Reshaping a nanobody against a phage protein

The target is a phage protein from bacteria, possibly a single domain of it: MTHEAILNQLGYTPNEALSLQLARIEDNTQGYEKIIKHILDLHEALKTDESYVAMSNSNDYFKIKIDATGEISASDAMEKINHFADKYKVNLQKVEGKPTYYILGFAA

The starting binder is a nanobody (VHH): QLQLVESGGGLVQAGGSLRLSCTASGSTYGGGWFRQGPGKEREFVAYIFLDDGSTYYADSVKGRFTISRDNAKNTLYLQMNSLKSEDTAVYYCAASSSALLFPRVWGKGTRVTVSS

Predicted structure:
Amino acid sequence: MTHEAILNQLGYTPNEALSLQLARIEDNTQGYEKIIKHILDLHEALKTDESYVAMSNSNDYFKIKIDATGEISASDAMEKINHFADKYKVNLQKVEGKPTYYILGFAA
Amino acid sequence: QLQLVESGGGLVQAGGSLRLSCTASGSTYGGGWFRQGPGKEREFVAYIFLDDGSTYYADSVKGRFTISRDNAKNTLYLQMNSLKSEDTAVYYCAASSSALLFPRVWGKGTRVTVSS
């Protein structure tokens, strides 16, 4: 997939700065090519739970954010995140005290 | 190395209750319950995080199951009420000693059988 296609699917308006940011995430994410389609599928699935995948502004990772206003939607998001990580062998790291998870990459 | 021991499984009639326990050999960051029914993939049941106390439940168990923890005993509990035949499964405890949600350590599982 092109950087433009990935950025569009994640809800960005593509530009050079965002493409460079995506390139840094690609370089920093273990096994990026194996998991990028699954990351985008997760993003689409999370939309029904008011949740999403985005590029982090704090480091060179994608992040998953549970932004649901109700406990049912938040739990549905968590279930999808667990399924994604278990099925595709993806390492996630929780941000302390926040429902935010960095996507570190494919686990060997 | 973190180790987890589940207990509390058994045979129970539909509509009954069971309480599962999972004792960890050390401190945990987050922990939860998963289950694998006959011919099914392992599925998420419930999870609780130490840092903020937040809890999450699979849709199929919401309102019937409650996850909790006893910090002094390094023990997670799963209170299972209004049990149904589809709750029949091996229940696994999983936990991490750090902010890394994955990978995590798994217990050996405890079998729950719900009969009609």
């Amino acid at each position: 997939m092109t950087h433009e296609a990935i950025l569009n699917q994640l809800g960005y308006t593509p530009n050079e700065a965002l493409s460079l940011q995506l390139a840094r995430i690609e370089d920093n994410t273990q096994g990026y090519e194996k998991i990028i389609k699954h990351i985008l599928d997760l993003h689409e699935a999370l939309k029904t739970d008011e949740s999403y995948v985005a590029m982090s502004n704090s480091n060179d990772y994608f992040k998953i954010k549970i932004d649901a206003t109700g406990e049912i939607s938040a739990s549905d998001a968590m279930e999808k995140i667990n399924h994604f990580a278990d099925k595709y062998k993806v390492n996630l790291q929780k941000v302390e005290g926040k429902p935010t998870y960095y996507i570190l990459g494919f686990a060997a | 190395q973190l180790q987890l021991v589940e207990s509390g499984g058994g045979l129970v009639q539909a509509g009954g209750s069971l309480r599962l326990s999972c004792t960890a050999s050390g401190s945990t960051y987050g922990g939860g319950w998963f289950r694998q029914g006959p011919g099914k993939e392992r599925e998420f049941v419930a999870y609780i995080f130490l840092d903020d106390g937040s809890t999450y439940y699979a849709d199929s168990v919401k309102g019937r199951f409650t996850i909790s923890r006893d910090n002094a005993k390094n023990t997670l509990y799963l209170q299972m009420n209004s049990l149904k035949s589809e709750d029949t499964a091996v229940y696994y405890c999983a936990a991490s000693s750090s902010a890394l949600l994955f990978p995590r350590v798994w217990g050996k599982g405890t079998r729950v059988t719900v009969s009609s």

The site spans a helical stretch of the target, from about Ile72 to Asp86, and neighboring strands bearing Leu92, Lys94 and Tyr101. Numbering runs sequentially along each chain and follows no antibody scheme. All structures and binding effects here are computed, not measured. Every substitution is in the binder, and each mutant is compared with the parent, the best design so far.

How would G30L/F49D/L101I change the interaction with the target? Binder Gly30 makes no lasting contact, Phe49 rests against target Met78, Lys94 and Tyr101, and binder Leu101 touches target Leu92 and Tyr101 while hydrogen bonding to the Leu92 backbone.

Result: It is predicted to weaken it greatly. The mutant has no reliably modelled position on the target, so no contacts reveal which substitution is responsible.

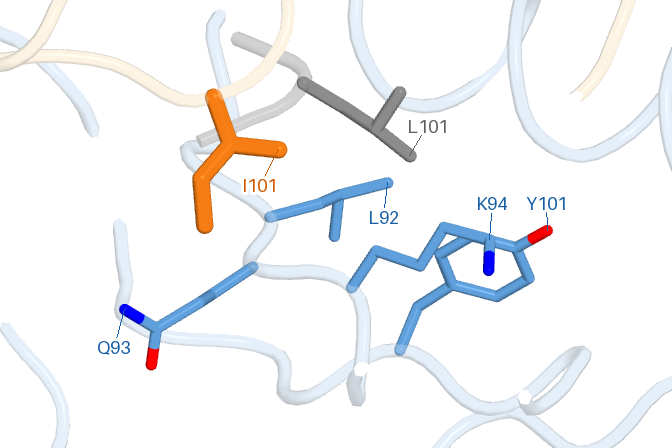
L101I laid onto the parent's pose, with the old side chain gray, the new one orange, and target Leu92, Gln93, Lys94 and Tyr101 blue. Throughout, dashed lines are the polar contacts of just the one model drawn; the text follows the consensus of the predictions, so the two can differ.

Which is expected to bind more strongly, D51S/Y56W/R104E or the parent? Binder Asp51 forms a salt bridge with target Lys94 and meets Glu96 and Gly97. Binder Tyr56 covers target Ala74, Ser75 and Met78, while binder Arg104 bonds to target Asn82 and Asp86.

Result: The parent, by a wide predicted margin. No convincing complex emerges. Glutamate facing target Asp86 could turn attraction into repulsion, though that substitution is not isolated.

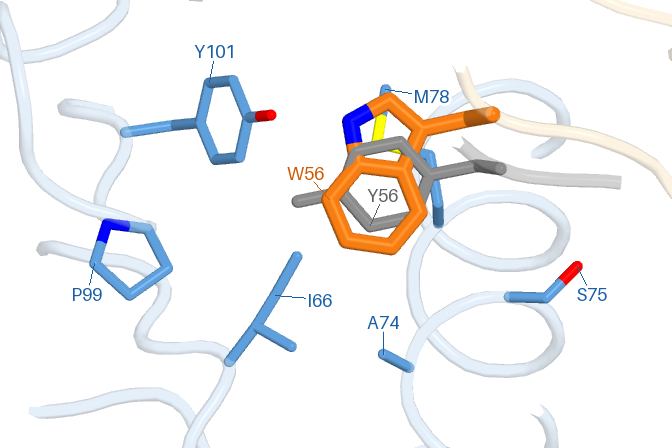
Y56W beside target Ala74, Ser75, Met78 and Tyr101.

Does F49D/L100I/L101I raise predicted binding? Binder Phe49 lies against target Met78, Lys94 and Tyr101, binder Leu100 against target Gln93, and binder Leu101 against target Leu92 and Tyr101.

Result: It does, and this mutant becomes the parent. Asp49 forms a salt bridge with target Lys94, and binder Tyr47 takes up contact with target Met78. Ile100 reaches target Asn91 and Leu104, while Ile101 keeps the backbone bond to target Leu92 and the Tyr101 contact. The gain may come from adding a charge pair while keeping the methionine covered. Since F49D and L101I were also in the first mutant, suspicion there shifts toward G30L.

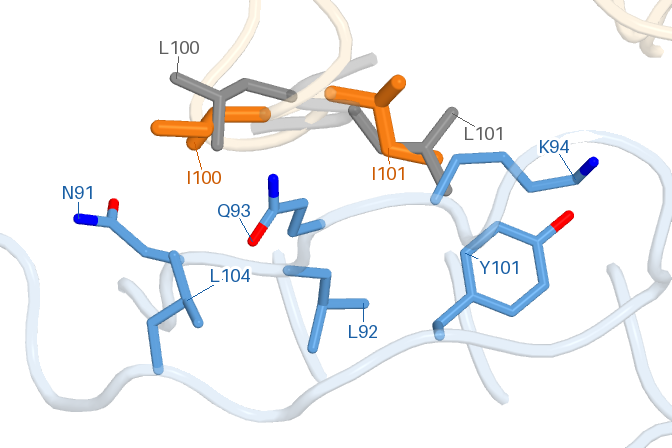
L100I and L101I with target Asn91, Leu92, Gln93, Tyr101 and Leu104.

Claim: D51R/I100L/F102I is a better predicted binder than the parent. Binder Asp51 pairs with target Lys94, binder Ile100 touches target Asn91 and Leu104, and binder Phe102 sits among target Asn82, Ala85, Asp86 and Leu92. Agree or disagree?

Result: Disagree; it is computed to bind far worse, with no dependable placement. Isoleucine may fill the space between helix and strand less well than a phenyl ring, but the other substitutions could contribute.

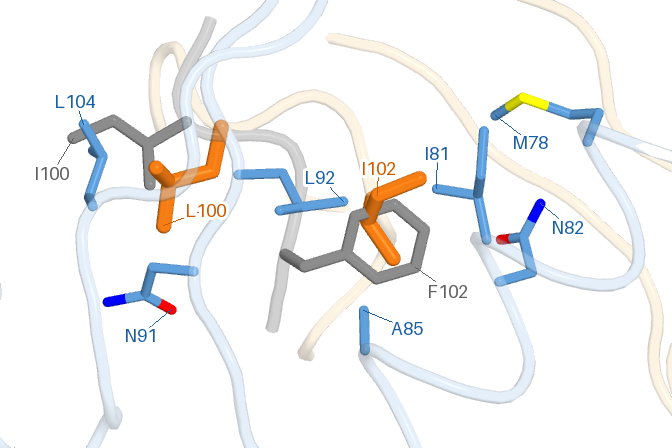
F102I and I100L near target Asn82, Ala85, Asn91, Leu92 and Leu104.

How would D51M/A99Y/P103T change the interaction? Binder Asp51 and Ala99 both hold target Lys94, by a salt bridge and a backbone hydrogen bond respectively. Binder Pro103 leans on target Ala107.

Result: It would sharply weaken predicted binding. The bound arrangement is uncertain. Adding a bulky ring and removing a rigid proline might distort the binder loop that runs along the target strand.

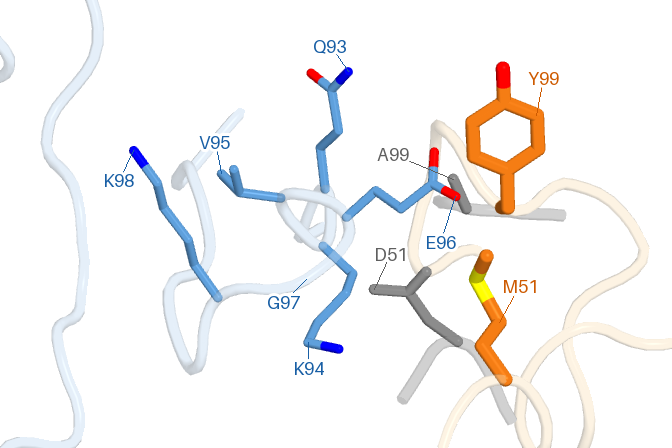
D51M and A99Y alongside target Gln93, Lys94, Glu96 and Gly97.

Rank G30L alone against the parent, whose Gly30 has no regular partner on the target: which should bind more strongly?

Result: The parent is predicted to bind far more strongly, and the mutant finds no trustworthy pose. Glycine has no contact to lose, so the cause is probably indirect: with these neighbors, leucine may crowd or reshape its own loop.

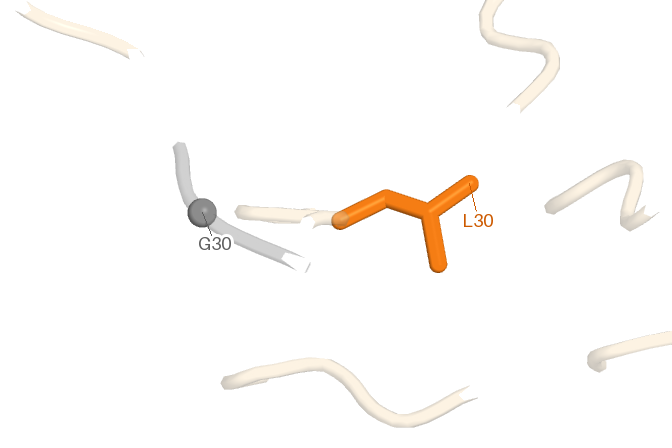
G30L laid onto the parent's pose, with no target residue close enough to draw.

Does T28I raise predicted binding? Binder Thr28 makes no consistent contact with the target.

Result: It does, and T28I is carried forward. Ile28 has no steady contact either. Elsewhere, binder Ile101 gains packing against target Leu92, and binder Ile100 leaves target Asn91. The contacts do not clearly explain the gain, which may reflect a change in loop shape.

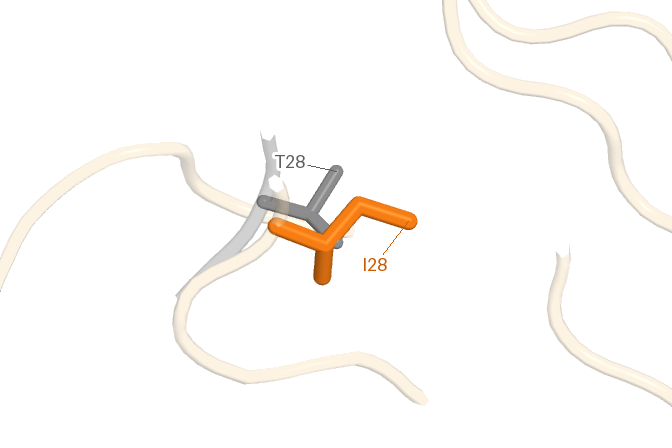
T28I, with no target residue near enough to show.

Claim: Y29K/G30L/S97P is modelled to bind better than the parent. Binder Tyr29 rests on target Lys94, while binder Gly30 and Ser97 have no lasting contacts. Agree or disagree?

Result: Disagree; predicted binding is about equal, so the parent stays. Lys29 and Pro97 make no steady contact, and Leu30 only grazes target Lys94. Binder Asp51 lets go of target Lys94, Glu96 and Gly97, while binder Phe102 gains target Lys89 and Val90. One or both accompanying substitutions may help accommodate Leu30, as may the inherited Ile28.

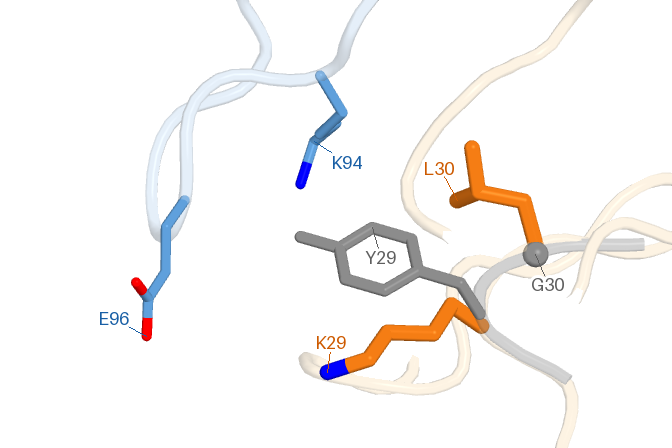
Y29K and G30L near target Lys94 and Glu96.

How would D51K change the interaction? Binder Asp51 pairs with target Lys94 and hydrogen bonds to the Gly97 backbone, but also lies against the like-charged Glu96.

Result: It likely wouldn't change predicted binding, and the parent is kept. Lys51 gives up those bonds and merely brushes target Glu96, while binder Asp59 no longer sits close to target Asp76. Lost attraction and relieved repulsion may cancel. Asp51 thus looks dispensable, and its removal alone is unlikely to explain the earlier large losses.

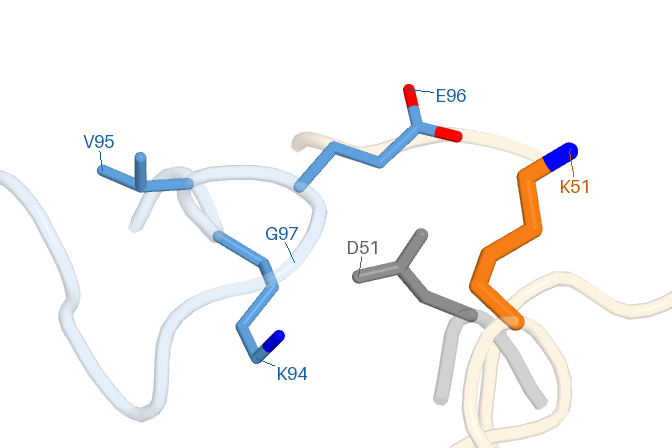
D51K beside target Lys94, Val95, Glu96 and Gly97.

Which is expected to bind more strongly, the parent or D51W/I100W/F102Y? Binder Asp51 meets target Lys94, Glu96 and Gly97, and binder Ile100 now touches target Gln93. Binder Phe102 nestles between the target's helix and Leu92, with a backbone bond to the latter.

Result: The prediction heavily favors the parent. The mutant cannot be placed with confidence. Two tryptophans and an added hydroxyl may be more bulk than this surface accepts.

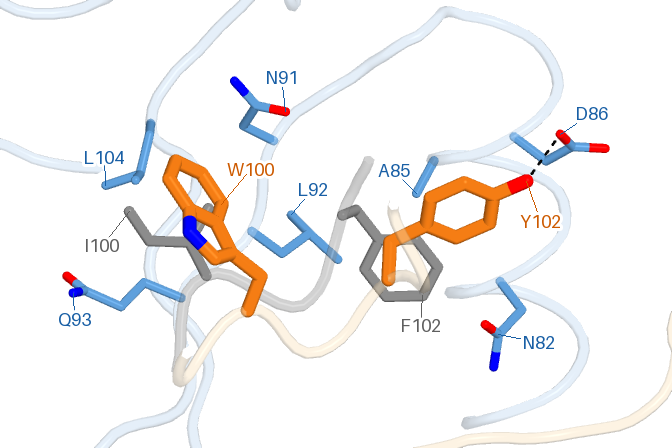
F102Y and I100W among target Asn82, Ala85, Asp86, Leu92 and Gln93.

Does G30L raise predicted binding now that the parent carries Ile28? Binder Gly30 still lacks a steady target contact.

Result: It doesn't; it lowers it. Leu30 only skims target Lys94, which binder Ala99 now also packs against. Binder Phe102 trades target Asn82 and Leu92, including its backbone bond, for Lys89 and Val90. Leucine at this position may therefore disturb the binder's strand-pairing loop when its neighbors are left as they are.

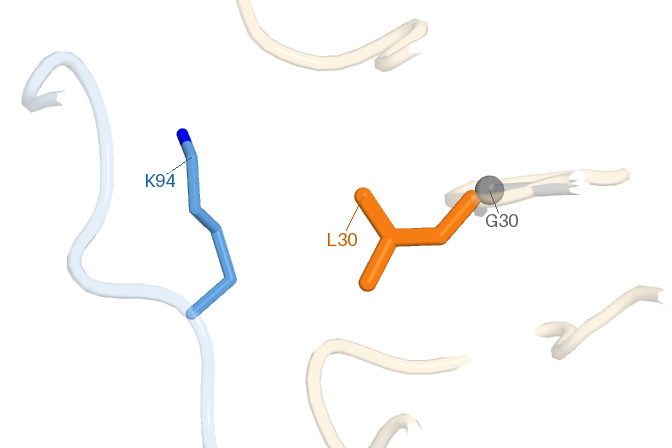
G30L next to target Lys94.

Claim: D52S/I101L/F102E improves on the parent's predicted binding. Binder Asp52 forms a salt bridge with target Lys94. Binder Ile101 and Phe102 both bond to the target Leu92 backbone, with side chains reaching target Tyr101 and the helix respectively. Agree or disagree?

Result: Disagree; modelled binding is far worse, and no well-defined complex appears. Glutamate would put a negative charge near target Asp86 and nonpolar Leu92, a plausible penalty alongside the lost salt bridge.

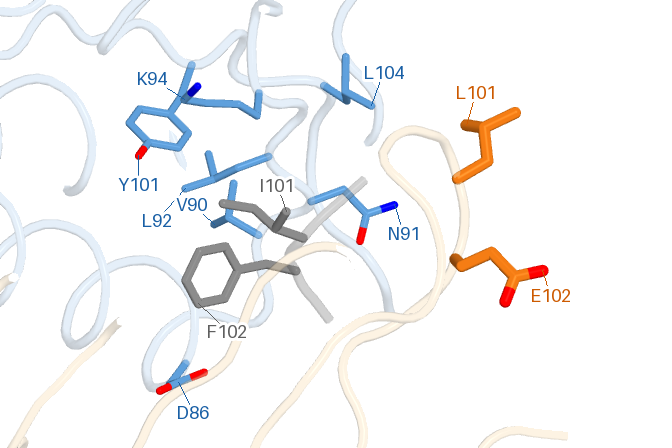
F102E and I101L laid onto the parent's pose, near target Asp86, Val90, Leu92 and Tyr101.

How would Y29K/G30L/S98G change the interaction? Of binder Tyr29, Gly30 and Ser98, only the tyrosine consistently touches the target, at Lys94.

Result: It is predicted to strengthen it, and this mutant becomes the parent. Lys29 and Gly98 make no lasting contact, but Leu30 now settles against target Lys94, as does binder Asp49. Binder Tyr47 and Ile101 gain target Asn82, while binder Asp51 loses its bonds to the target. This mutant differs from Y29K/G30L/S97P only at binder positions 97 and 98, suggesting that serine and a flexible glycine seat the loop better than proline and serine do.

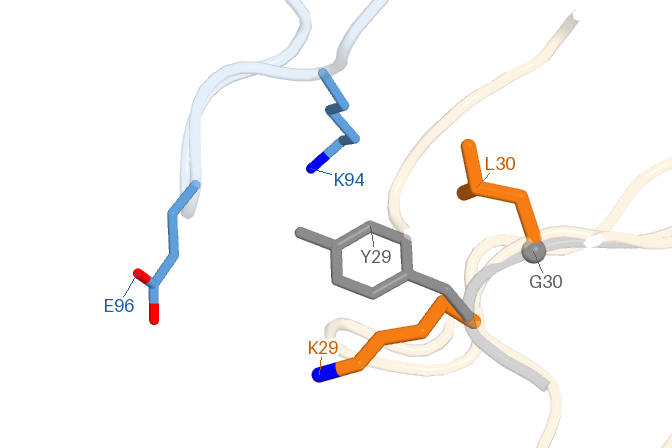
Y29K and G30L with target Lys94 and Glu96.

Rank Y47D/Y56W/I101V against the parent: which should bind more strongly? Binder Tyr47 covers target Met78 and Asn82, binder Tyr56 covers target Ala74, Ser75 and Met78, and binder Ile101 touches target Asn82, Leu92 and Tyr101.

Result: The parent is computed to bind much more strongly. Asp47 scarcely reaches target Met78, and Trp56 hardly meets target Ala74. Val101 keeps its backbone bond and touches target Lys94 and Tyr101. Binder Phe44 also leaves target Met78, and binder Asp52 loses its salt bridge. Stripping aromatic cover from the helix probably accounts for much of the loss.

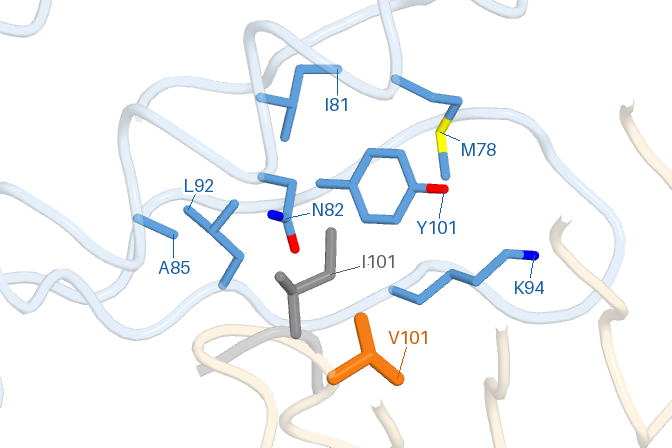
I101V amid target Met78, Asn82, Leu92, Lys94 and Tyr101.

Does Y56I/A99E/R104N raise predicted binding? Binder Tyr56 lies on the target helix, binder Ala99 bonds to the target Lys94 backbone, and binder Arg104 engages target Asn82 and Asp86.

Result: It doesn't; it lowers it steeply, leaving no credible bound pose. Isoleucine lacks tyrosine's broad face, and asparagine cannot form arginine's salt bridge. Either could matter, as could the new glutamate.

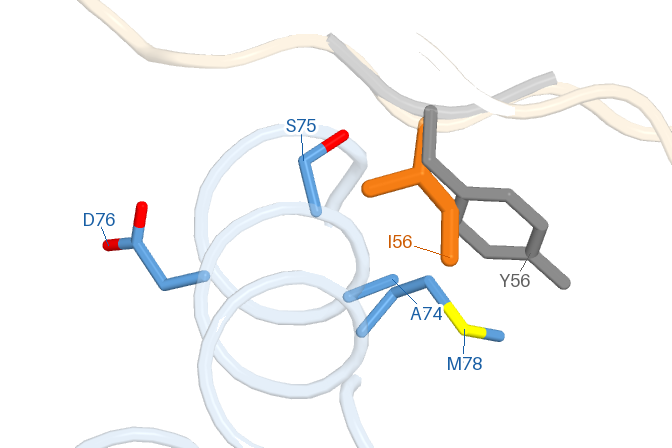
Y56I laid onto the parent's pose, beside target Ala74, Ser75, Asp76 and Met78.

Claim: T55L makes a better predicted binder than the parent, whose Thr55 only brushes target Ser75. Agree or disagree?

Result: Disagree; it is predicted to bind worse. Leu55 makes the same faint contact. Binder Asp51 regains target Lys94 but again approaches the acidic Glu96, binder Ile101 leaves target Asn82, and binder Phe102 loses its backbone bond to target Leu92. Threonine favors strand structure, so it may support the binding surface indirectly.

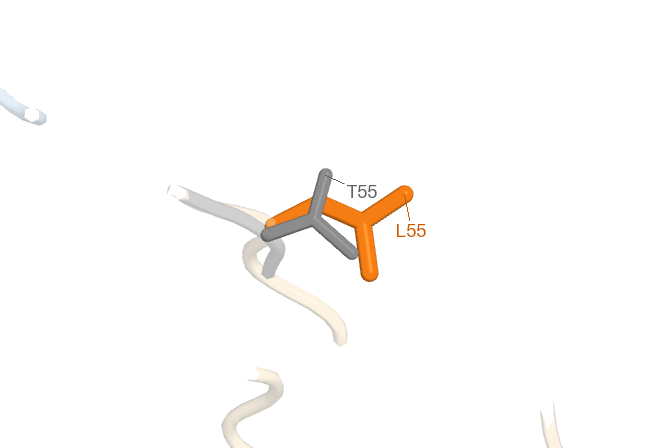
T55L, with no target residue close enough to appear.

The best design overall carries T28I/Y29K/G30L/F49D/S98G/L100I/L101I. Its interface is confidently modelled, and it is predicted to bind far better than the starting nanobody: QLQLVESGGGLVQAGGSLRLSCTASGSIKLGGWFRQGPGKEREFVAYIDLDDGSTYYADSVKGRFTISRDNAKNTLYLQMNSLKSEDTAVYYCAASSGAIIFPRVWGKGTRVTVSS

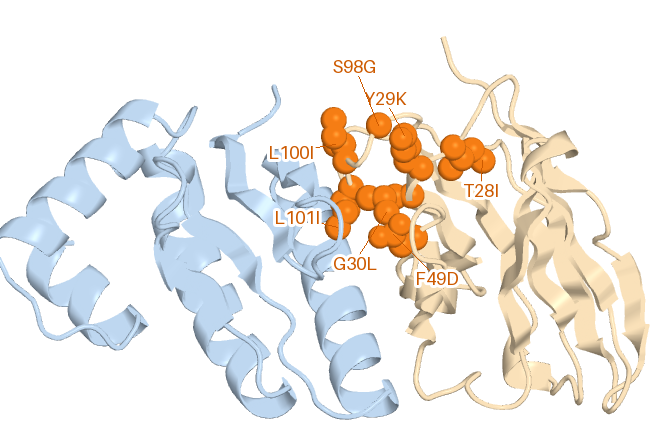
The whole final complex, with the target pale blue, the binder pale orange, and side chains that differ from the start as orange spheres.

Along the target helix, the predictions favor aromatic cover. Binder Phe44, Tyr47 and Tyr56 surround target Met78, binder Phe34 meets target Asn82, and binder Phe102 lies by target Ala85. Positive side chains flank this patch, with binder Lys62 pairing with target Glu71 and binder Arg104 with target Asp86.

Along the target strand, they favor backbone hydrogen bonds from binder positions 99, 101 and 102, with a small alanine at 99 and a branched nonpolar isoleucine at 101. Target Lys94 is best met by acids at binder positions 49 and 52, whereas the acid at 51 appears optional. Away from direct contact, they prefer isoleucine at binder position 28 and threonine at 55.

The predictions disfavor combinations that replace binder Tyr47, Tyr56, Ala99, Phe102 or Arg104, although none of these is tested alone. Binder Leu30 depends on its surroundings: it is disfavored in every mutant that keeps Tyr29, and fares best alongside Lys29 and Gly98.